# An antibody Fv against a Telluribacter YciI family protein

The target was a YciI family protein from Telluribacter, possibly a single domain of it: MLYVIHAYDYTDEQALQRRLEVRPQHLETVRQLKADGHFVIGGALLSPDDQMIGSMMVVDFADETSLRQWLDHDPYVQGRVWEKIDVKPFREAKV

The starting Fv, with its heavy chain (HC) and light chain (LC) each numbered sequentially: VH: QVQLQQSGAELVKPGASVKLSCKASGYTSTQAIVNWVRQRPEQGLEWIGWILTFMGLPQYNEKFKGKATLTTDTSSSTAYMQLSRLTSEDSAVYFCARIEVKTSGHYWGQGTLVTVSA VL: DIVMTQSPATLSVTPGDRVSLSCRASQSVEIFVHWYQQKSHESPRLLIKYATTLDSGIPSRFSGSGSGSDFTLSINSVEPEDVGVYYCQNVFQGPLTFGAGTKLELK

Predicted starting complex, target first:
């Protein structure tokens, strides 16, 4: 089952710095997710002035419960980078 | 401010194991990343691995898998590195480097000299 | 693994010189490079974060530039206390590899 994830960073003055510091660890977990066949596409959401302010991912999990359990162990969650995480079932448009 | 105090110098024989410590004091949090770095005599810096204190999640340079084991004790703000099956090639200064995630502060310990001699 | 190649290996200078130290990554690391100074018998000291950001307390004669795969640390007027070895580090992805270093020495 595909899910789209929109994650939004905290907005305090140090939020971007926290994201930058934890990013290598987050990317390592994403590489493992990809190796396990769960990752489709993802990246940073940008402000109009080209600063990272969040993330988007499309992932393949059996159900939302297993996805939420995986997200709880993401360095961006545990490191206070992502403040809010929106998860929706997702169907790719055929174009 | 954060200060890192590393454990004292080690003089050991080949085949031994040692456990090095890196204690953080001052304005610390539970959200830190601790990196370990080796510097052999007259040589450059080699990254060994990291551990995320808030997850207990280590990652290693492949070169050091099986040699180094990284752990942390968040209650004492101390990170540990165990070095196993030591040989003379492991004789070096071992540094810890801590990033306080909340402040983006970067701190280095004073280094621990490990000498492996027959 | 990302290889960080530093040049020159050794740089001999006179106080007051403007110098540039080169670091090249084997693939794009975007802005994710740190620069360190290590004086004799000391721990490394962070100088520059994320290619261009001067760390707190570092003298303004130090600056960093570059993005992608080519990076430069500049000292606009070398002081005698700047003697030491300078390292760049990939902080884009693990392993967080260092360059071999550039030794800065006085003539």
């Amino acid at each position: 089952m595909l899910y789209v994830i929109h994650a939004y960073d905290y907005t305090d003055e140090q939020a971007l710095q926290r994201r930058l510091e934890v990013r290598p660890q987050h990317l390592e977990t994403v590489r493992q997710l990809k190796a396990d066949g769960h990752f489709v596409i993802g990246g940073a959401l940008l402000s109009p002035d080209d600063q990272m302010i969040g993330s988007m991912m499309v992932v393949d999990f059996a159900d939302e419960t297993s996805l939420r359990q995986w997200l709880d162990h993401d360095p961006y969650v545990q490191g206070r980078v992502w403040e809010k995480i929106d998860v929706k079932p997702f169907r790719e448009a055929k174009v | 401010q954060v200060q890192l105090q590393q454990s004292g110098a080690e003089l050991v024989k080949p085949g031994a194991s040692v456990k090095l410590s890196c204690k953080a004091s001052g304005y610390t949090s539970t959200q830190a990343i601790v990196n370990w770095v080796r510097q052999r005599p007259e040589q450059g810096l080699e990254w060994i691995g990291w551990i995320l204190t808030f997850m207990g999640l280590p990652q290693y340079n492949e070169k050091f898998k099986g040699k180094a084991t990284l752990t942390t004790d968040t209650s004492s703000s101390t990170a540990y590195m165990q070095l196993s099956r030591l040989t003379s090639e492991d004789s070096a200064v071992y540094f810890c480097a801590r990033i306080e995630v909340k402040t983006s502060g970067h701190y280095w310990g004073q280094g621990t000299l490990v000498t492996v001699s027959a | 693994d990302i290889v960080m190649t530093q040049s020159p290996a050794t740089l001999s200078v006179t106080p007051g010189d403007r110098v540039s130290l080169s670091c090249r990554a084997s693939q794009s690391v975007e802005i994710f490079v740190h620069w360190y100074q290590q004086k004799s018998h000391e721990s490394p000291r962070l100088l520059i974060k994320y290619a261009t950001t001067l760390d707190s307390g570092i003298p303004s004669r130090f600056s960093g530039s570059g993005s992608g795969s080519d990076f430069t640390l500049s000292i606009n007027s070398v002081e005698p206390e700047d003697v030491g070895v300078y390292y760049c580090q990939n902080v884009f992805q693990g392993p967080l590899t260092f360059g071999a270093g550039t030794k800065l020495e006085l003539k």

All structures and binding effects described here were predicted by computation, and none was measured.

## The heavy-chain loops over the target helices

In round 1, HC p.Gln31Lys left computed binding essentially unchanged. This CDR-H1 glutamine had hydrogen-bonded to the backbone of target Gln78 and rested against Gly79 and Arg80. Lysine, also a donor, kept the bond but gave up the packing, apparently at little cost. The starting design remained the baseline.

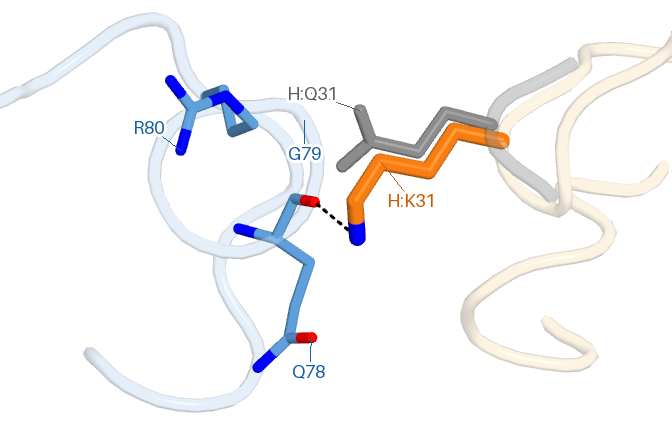
HC p.Gln31Lys beside target Gln78, Gly79 and Arg80, with the old side chain in gray, the new one in orange and target residues in blue. The close-ups each come from a single predicted structure, whose polar contacts are dashed; only those that persist from model to model count as bonds in the text.

Round 2 combined HC p.Ile33Met with LC p.Tyr50Thr, and the predicted effect was strongly negative. HC Ile33 had packed against target Val22 and Gln25, while LC Tyr50, in CDR-L2, had covered target Leu20 and hydrogen-bonded to Glu21. The variant could not be placed reliably and was dropped. Threonine probably lacked the reach of tyrosine, although the flexible methionine may have shared the blame.

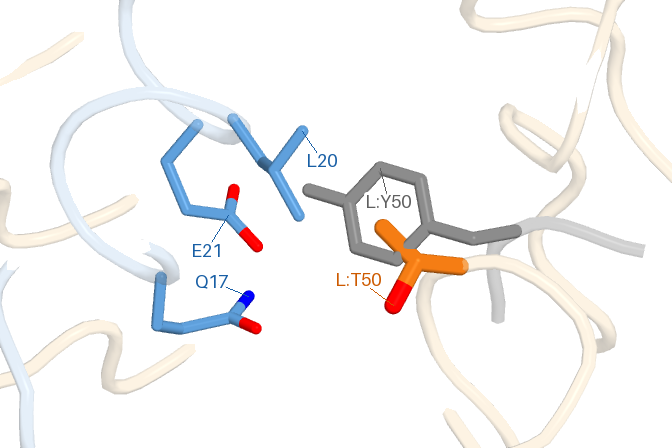
LC p.Tyr50Thr with target Gln17, Leu20 and Glu21.

HC p.Leu52Phe, in round 3, underperformed badly in silico and was discarded. The CDR-H2 leucine had fitted against target Gln25 and Pro75, whereas phenylalanine gave no dependable binding geometry. Since both are hydrophobic, the likely difficulty was a larger side chain in a confined space.

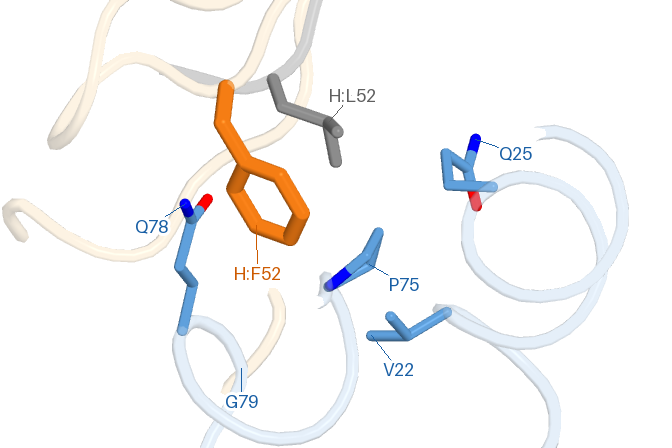
HC p.Leu52Phe among target Val22, Gln25, Pro75, Gln78 and Gly79.

With HC p.Val101Asp in round 4, computed binding went down sharply. Valine in CDR-H3 had lain against target Arg18 and Val22, and its replacement left the pose uncertain. An arginine neighbor might seem to suit an acid, but a carboxylate in this packed position would probably lose hydration without adequate compensation. Valine stayed.

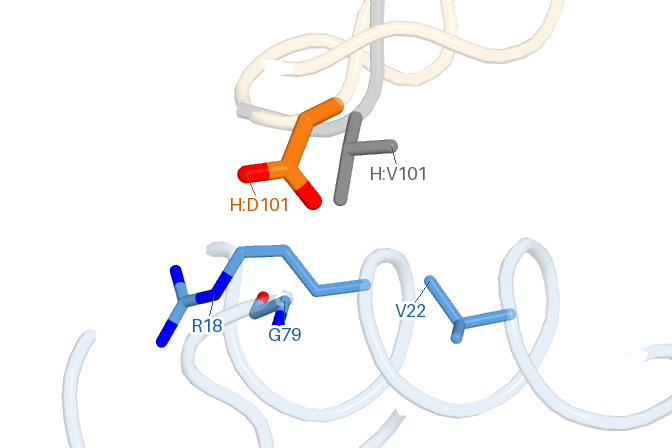
HC p.Val101Asp, laid onto the earlier design's pose, with target Arg18, Val22 and Gly79.

## Around target Arg23, Glu21 and His73

Round 5 introduced LC p.Phe92Glu, and the modelled interaction got stronger. The CDR-L3 phenylalanine had only grazed target Arg23, Pro24 and Leu27. Glutamate formed a salt bridge with Arg23, accompanied by a backbone hydrogen bond. Exchanging an underused ring for a complementary charge plausibly explained the gain, and this design became the baseline.

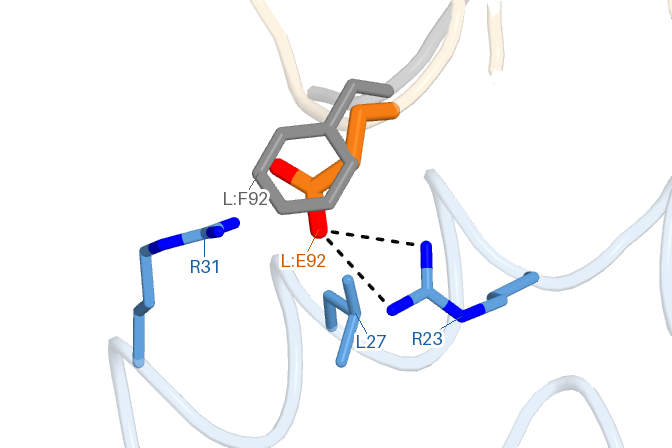
LC p.Phe92Glu facing target Arg23, Leu27 and Arg31.

The round 6 pair, HC p.Ser104Arg and LC p.Glu92Gln, was expected to reduce affinity greatly. HC Ser104 had nestled against target Gln17 and Glu21, hydrogen-bonding to the latter. No trustworthy complex emerged, and the pair was rejected. Arginine may have been too bulky for the serine's place, and neutral glutamine could not sustain the salt bridge to target Arg23, but their effects were not separated.

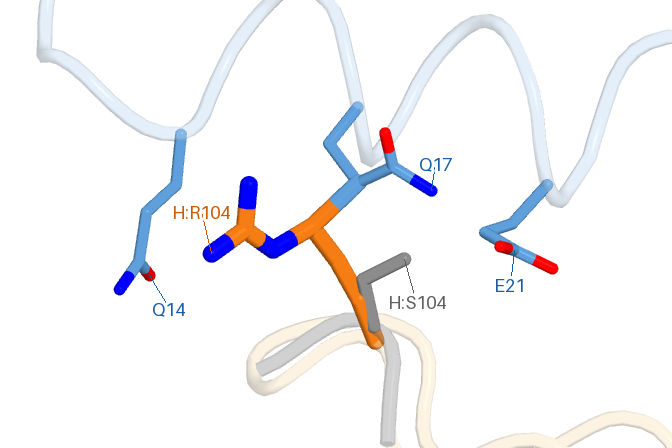
HC p.Ser104Arg near target Gln14, Gln17 and Glu21.

In round 7, HC p.Met55Lys with LC p.Glu92Tyr made the modelled interaction much weaker. The CDR-H2 methionine had spread across target His73, Pro75 and Gln78, whereas lysine reached only His73. Tyrosine lost the bonds to target Arg23 and found no lasting substitute. Either loss could have mattered, and the baseline stood.

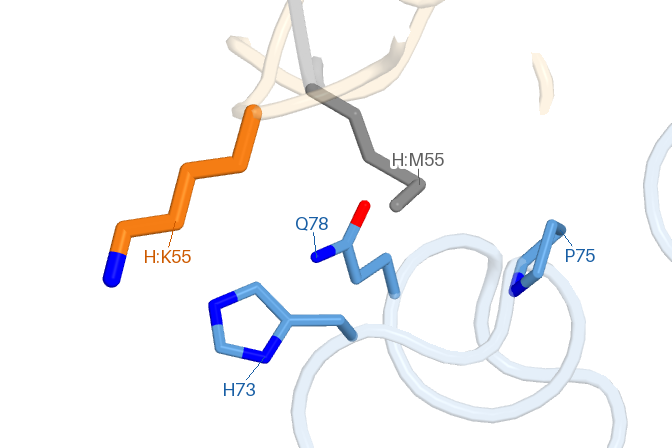
HC p.Met55Lys with target His73, Pro75 and Gln78.

## The Pro75 surface and peripheral contacts

Round 8 brought HC p.Gln31Phe and HC p.Met55Leu, which together outperformed the baseline in silico. HC Phe31 traded the hydrogen bond to the backbone of target Gln78 for broad packing over Val22, Pro75, Gln78 and Gly79, a surface well suited to a flat ring. HC Leu55 kept target His73 and Gln78 but let go of Pro75. Elsewhere, LC Tyr50 gained hydrogen bonds to the backbone of target Leu20 and Glu21, and HC Phe54 slipped off Gly79. The ring was a plausible source of the gain, though it was not tested alone here. Both substitutions were carried forward.

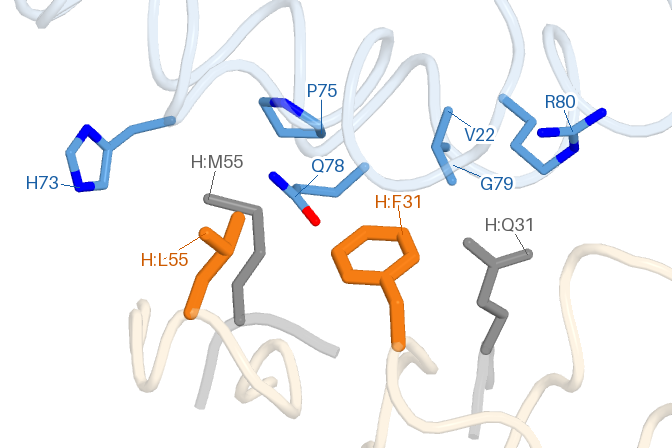
HC p.Gln31Phe and HC p.Met55Leu with target Val22, His73, Pro75, Gln78, Gly79 and Arg80.

For HC p.Ile99Val with LC p.Phe32Ala, in round 9, the predicted effect was neutral. The shorter HC Val99 only brushed target Glu21, and LC Ala32 abandoned the ring's packing against target Leu20 and Arg23. LC Tyr50 newly packed against Glu21, perhaps compensating in part, but the contacts did not fully explain the tolerance. Neither substitution was kept.

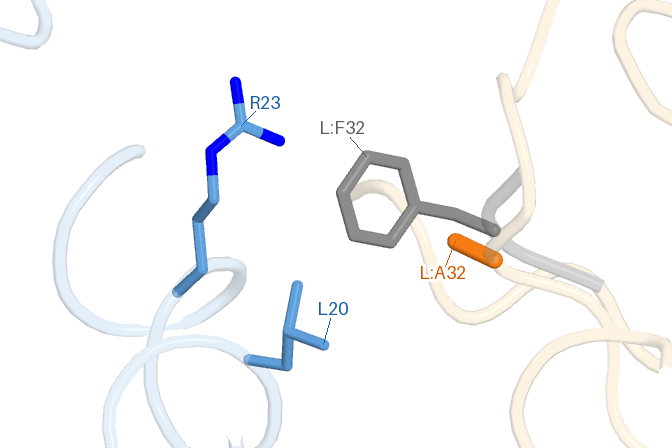
LC p.Phe32Ala opposite target Leu20 and Arg23.

Computed binding also held level in round 10, with HC p.Phe54Asp and HC p.Leu57Ile. In CDR-H2, packing from position 54 against target Gln78 dwindled to a graze, and position 57 lost its faint contact with target His73. HC Leu52 also drew away from Pro75. These contacts appeared to contribute little, and the baseline was retained.

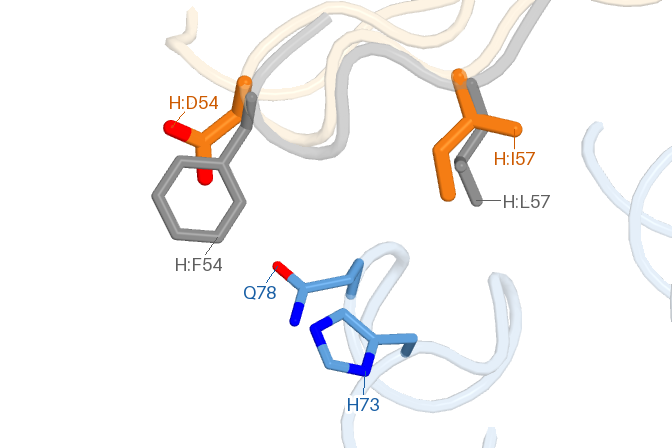
HC p.Phe54Asp and HC p.Leu57Ile near target His73 and Gln78.

Round 11 paired HC p.Phe54Glu with LC p.Leu96Ile and performed on a par with the baseline in silico. Like aspartate, glutamate scarcely met target Gln78, and HC Leu52 again lost Pro75. LC Ile96, in CDR-L3, gave up a marginal contact with target Pro24. The tolerance of both acids suggested that HC position 54 lay at a hydrated edge. The pair was not adopted.

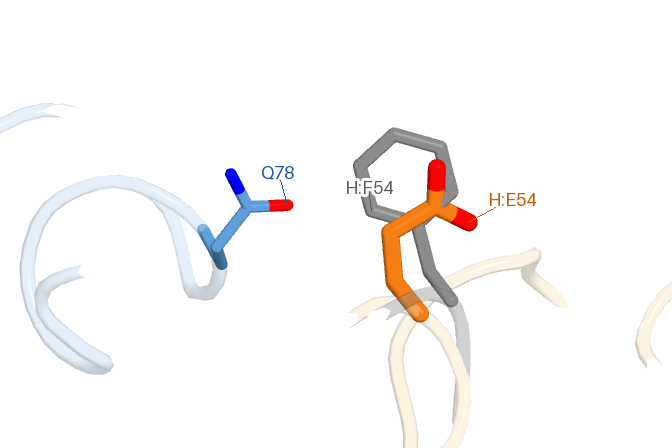
HC p.Phe54Glu beside target Gln78.

HC p.Phe31Glu and HC p.Lys102Ile, in round 12, were expected to reduce affinity. Glutamate surrendered the ring's broad packing and merely skimmed target Gln78 and Arg80. HC Ile102, in CDR-H3, brushed target Gln14, Arg18 and Arg80, where lysine had brushed Arg18. HC Phe54 and HC Leu55 regained Gly79 and Pro75, respectively, while LC Tyr50 lost its bond to the Leu20 backbone. Removal of the ring was the likelier cause, and the variant was set aside.

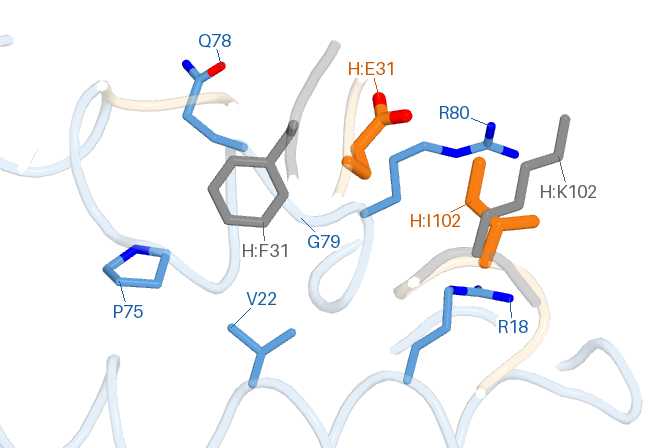
HC p.Phe31Glu and HC p.Lys102Ile with target Arg18, Val22, Pro75, Gln78, Gly79 and Arg80.

## The Leu20 helix and the adjoining surface

Round 13 combined HC p.Pro58Ser with LC p.Ile31Phe, and computed binding went up. Neither original residue had made lasting contact with the target. LC Phe31, in CDR-L1, now packed against target Leu20, while HC Ser58 lightly touched Glu28 and Gln32. HC Leu55 gained target Pro75 and LC Gln93 gained Leu27, although HC Trp50 lost Pro24. Added hydrophobic cover and a small adjustment of CDR-H2 could both have helped. The pair entered the baseline.

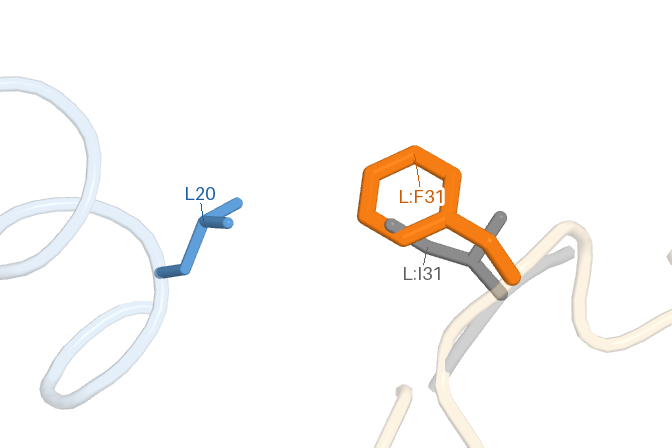
LC p.Ile31Phe with target Leu20.

The predicted effect of HC p.Leu52Arg with LC p.Tyr50Met, in round 14, was severely negative. Leucine had packed against target Gln25 and Pro75, and tyrosine had both covered Leu20 and hydrogen-bonded to Leu20 and Glu21. The variant had no credible pose and was discarded. Arginine, like phenylalanine, may have overfilled HC position 52, while methionine lacked the ring and hydroxyl of tyrosine.

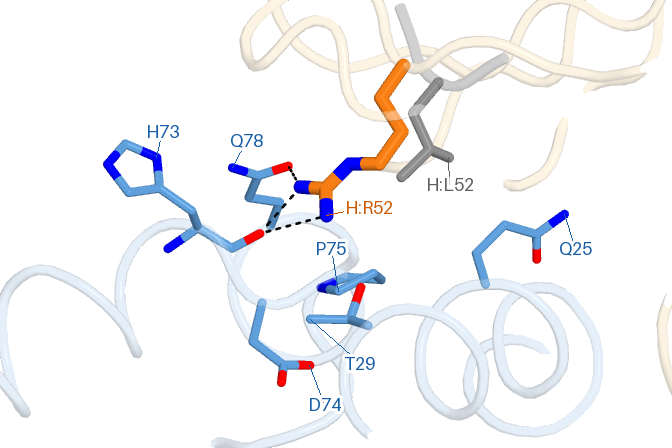
HC p.Leu52Arg among target Gln25, Thr29, His73, Asp74, Pro75 and Gln78.

In round 15, HC p.Phe31Asn alone weakened the modelled interaction greatly. Asparagine restored the hydrogen bond to the backbone of target Gln78 but forfeited the packing over Val22, Pro75, Gln78 and Gly79. With the ring's loss isolated, the result implied that covering this surface was worth more than the bond. Phenylalanine stayed.

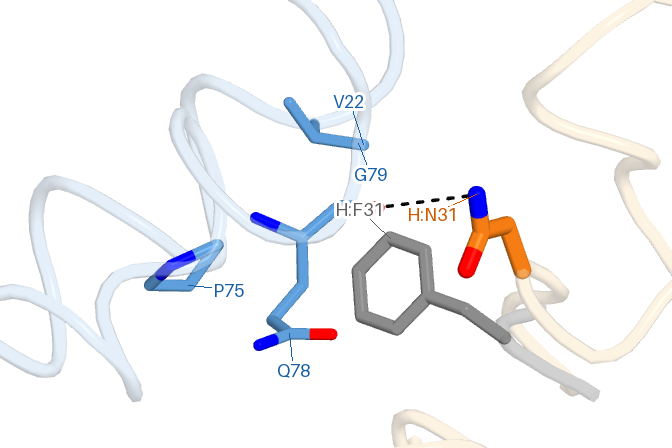
HC p.Phe31Asn with target Val22, Pro75, Gln78 and Gly79.

LC p.Lys49Gln, in round 16, was expected to leave affinity about the same. This framework residue exchanged a salt bridge with target Glu21 for a hydrogen bond to Gln17. HC Ser104 and HC His106 stopped packing against Glu21, and LC Tyr50 lost a hydrogen bond to it. The new bond may have offset some of this, but the contacts left the even outcome largely unexplained. Lysine was retained.

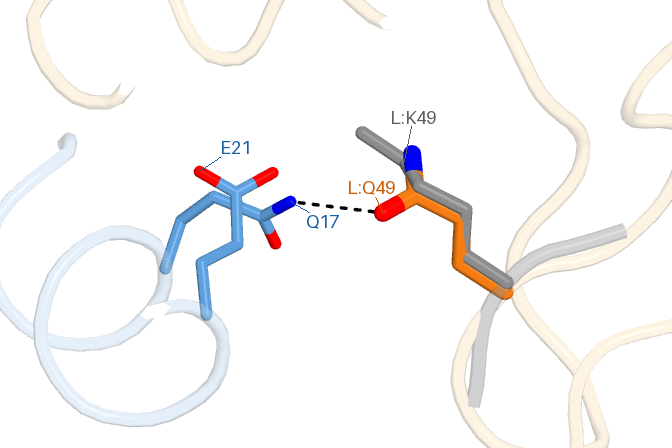
LC p.Lys49Gln near target Gln17 and Glu21.

## The interface as a whole

The best design came from round 13 and carried HC p.Gln31Phe, p.Met55Leu and p.Pro58Ser with LC p.Ile31Phe and p.Phe92Glu. It far outperformed the starting Fv in silico, and its interface was predicted with confidence.

Its sequence was: VH: QVQLQQSGAELVKPGASVKLSCKASGYTSTFAIVNWVRQRPEQGLEWIGWILTFLGLSQYNEKFKGKATLTTDTSSSTAYMQLSRLTSEDSAVYFCARIEVKTSGHYWGQGTLVTVSA VL: DIVMTQSPATLSVTPGDRVSLSCRASQSVEFFVHWYQQKSHESPRLLIKYATTLDSGIPSRFSGSGSGSDFTLSINSVEPEDVGVYYCQNVEQGPLTFGAGTKLELK

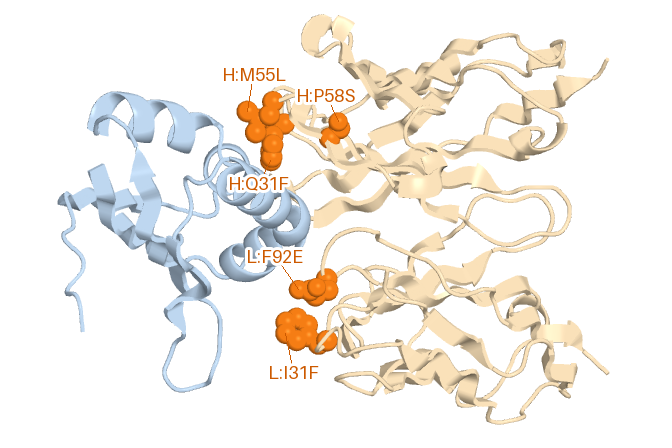
The whole final complex, with the target in pale blue, the binder in pale orange and side chains that differ from the start as orange spheres.

The predictions favored hydrophobic cover of the target's Val22, Pro75 and Gly79 surface, with an aromatic ring at HC 31, a compact leucine at HC 52 and a small nonpolar side chain at HC 101. Across the interface, they favored an acid at LC 92 opposite target Arg23. With less certainty, because these positions changed only in pairs, they supported tyrosine at LC 50 and serine at HC 104 around target Glu21, phenylalanine at LC 31 against Leu20, and a nonpolar residue at HC 55.

HC 54, 57 and 99 and LC 32, 49 and 96 tolerated the substitutions tried, without predicted gain. The predictions argued against enlarging HC 52, placing an acid at HC 101, giving up the charge at LC 92, or exchanging the ring at HC 31 for a short polar side chain.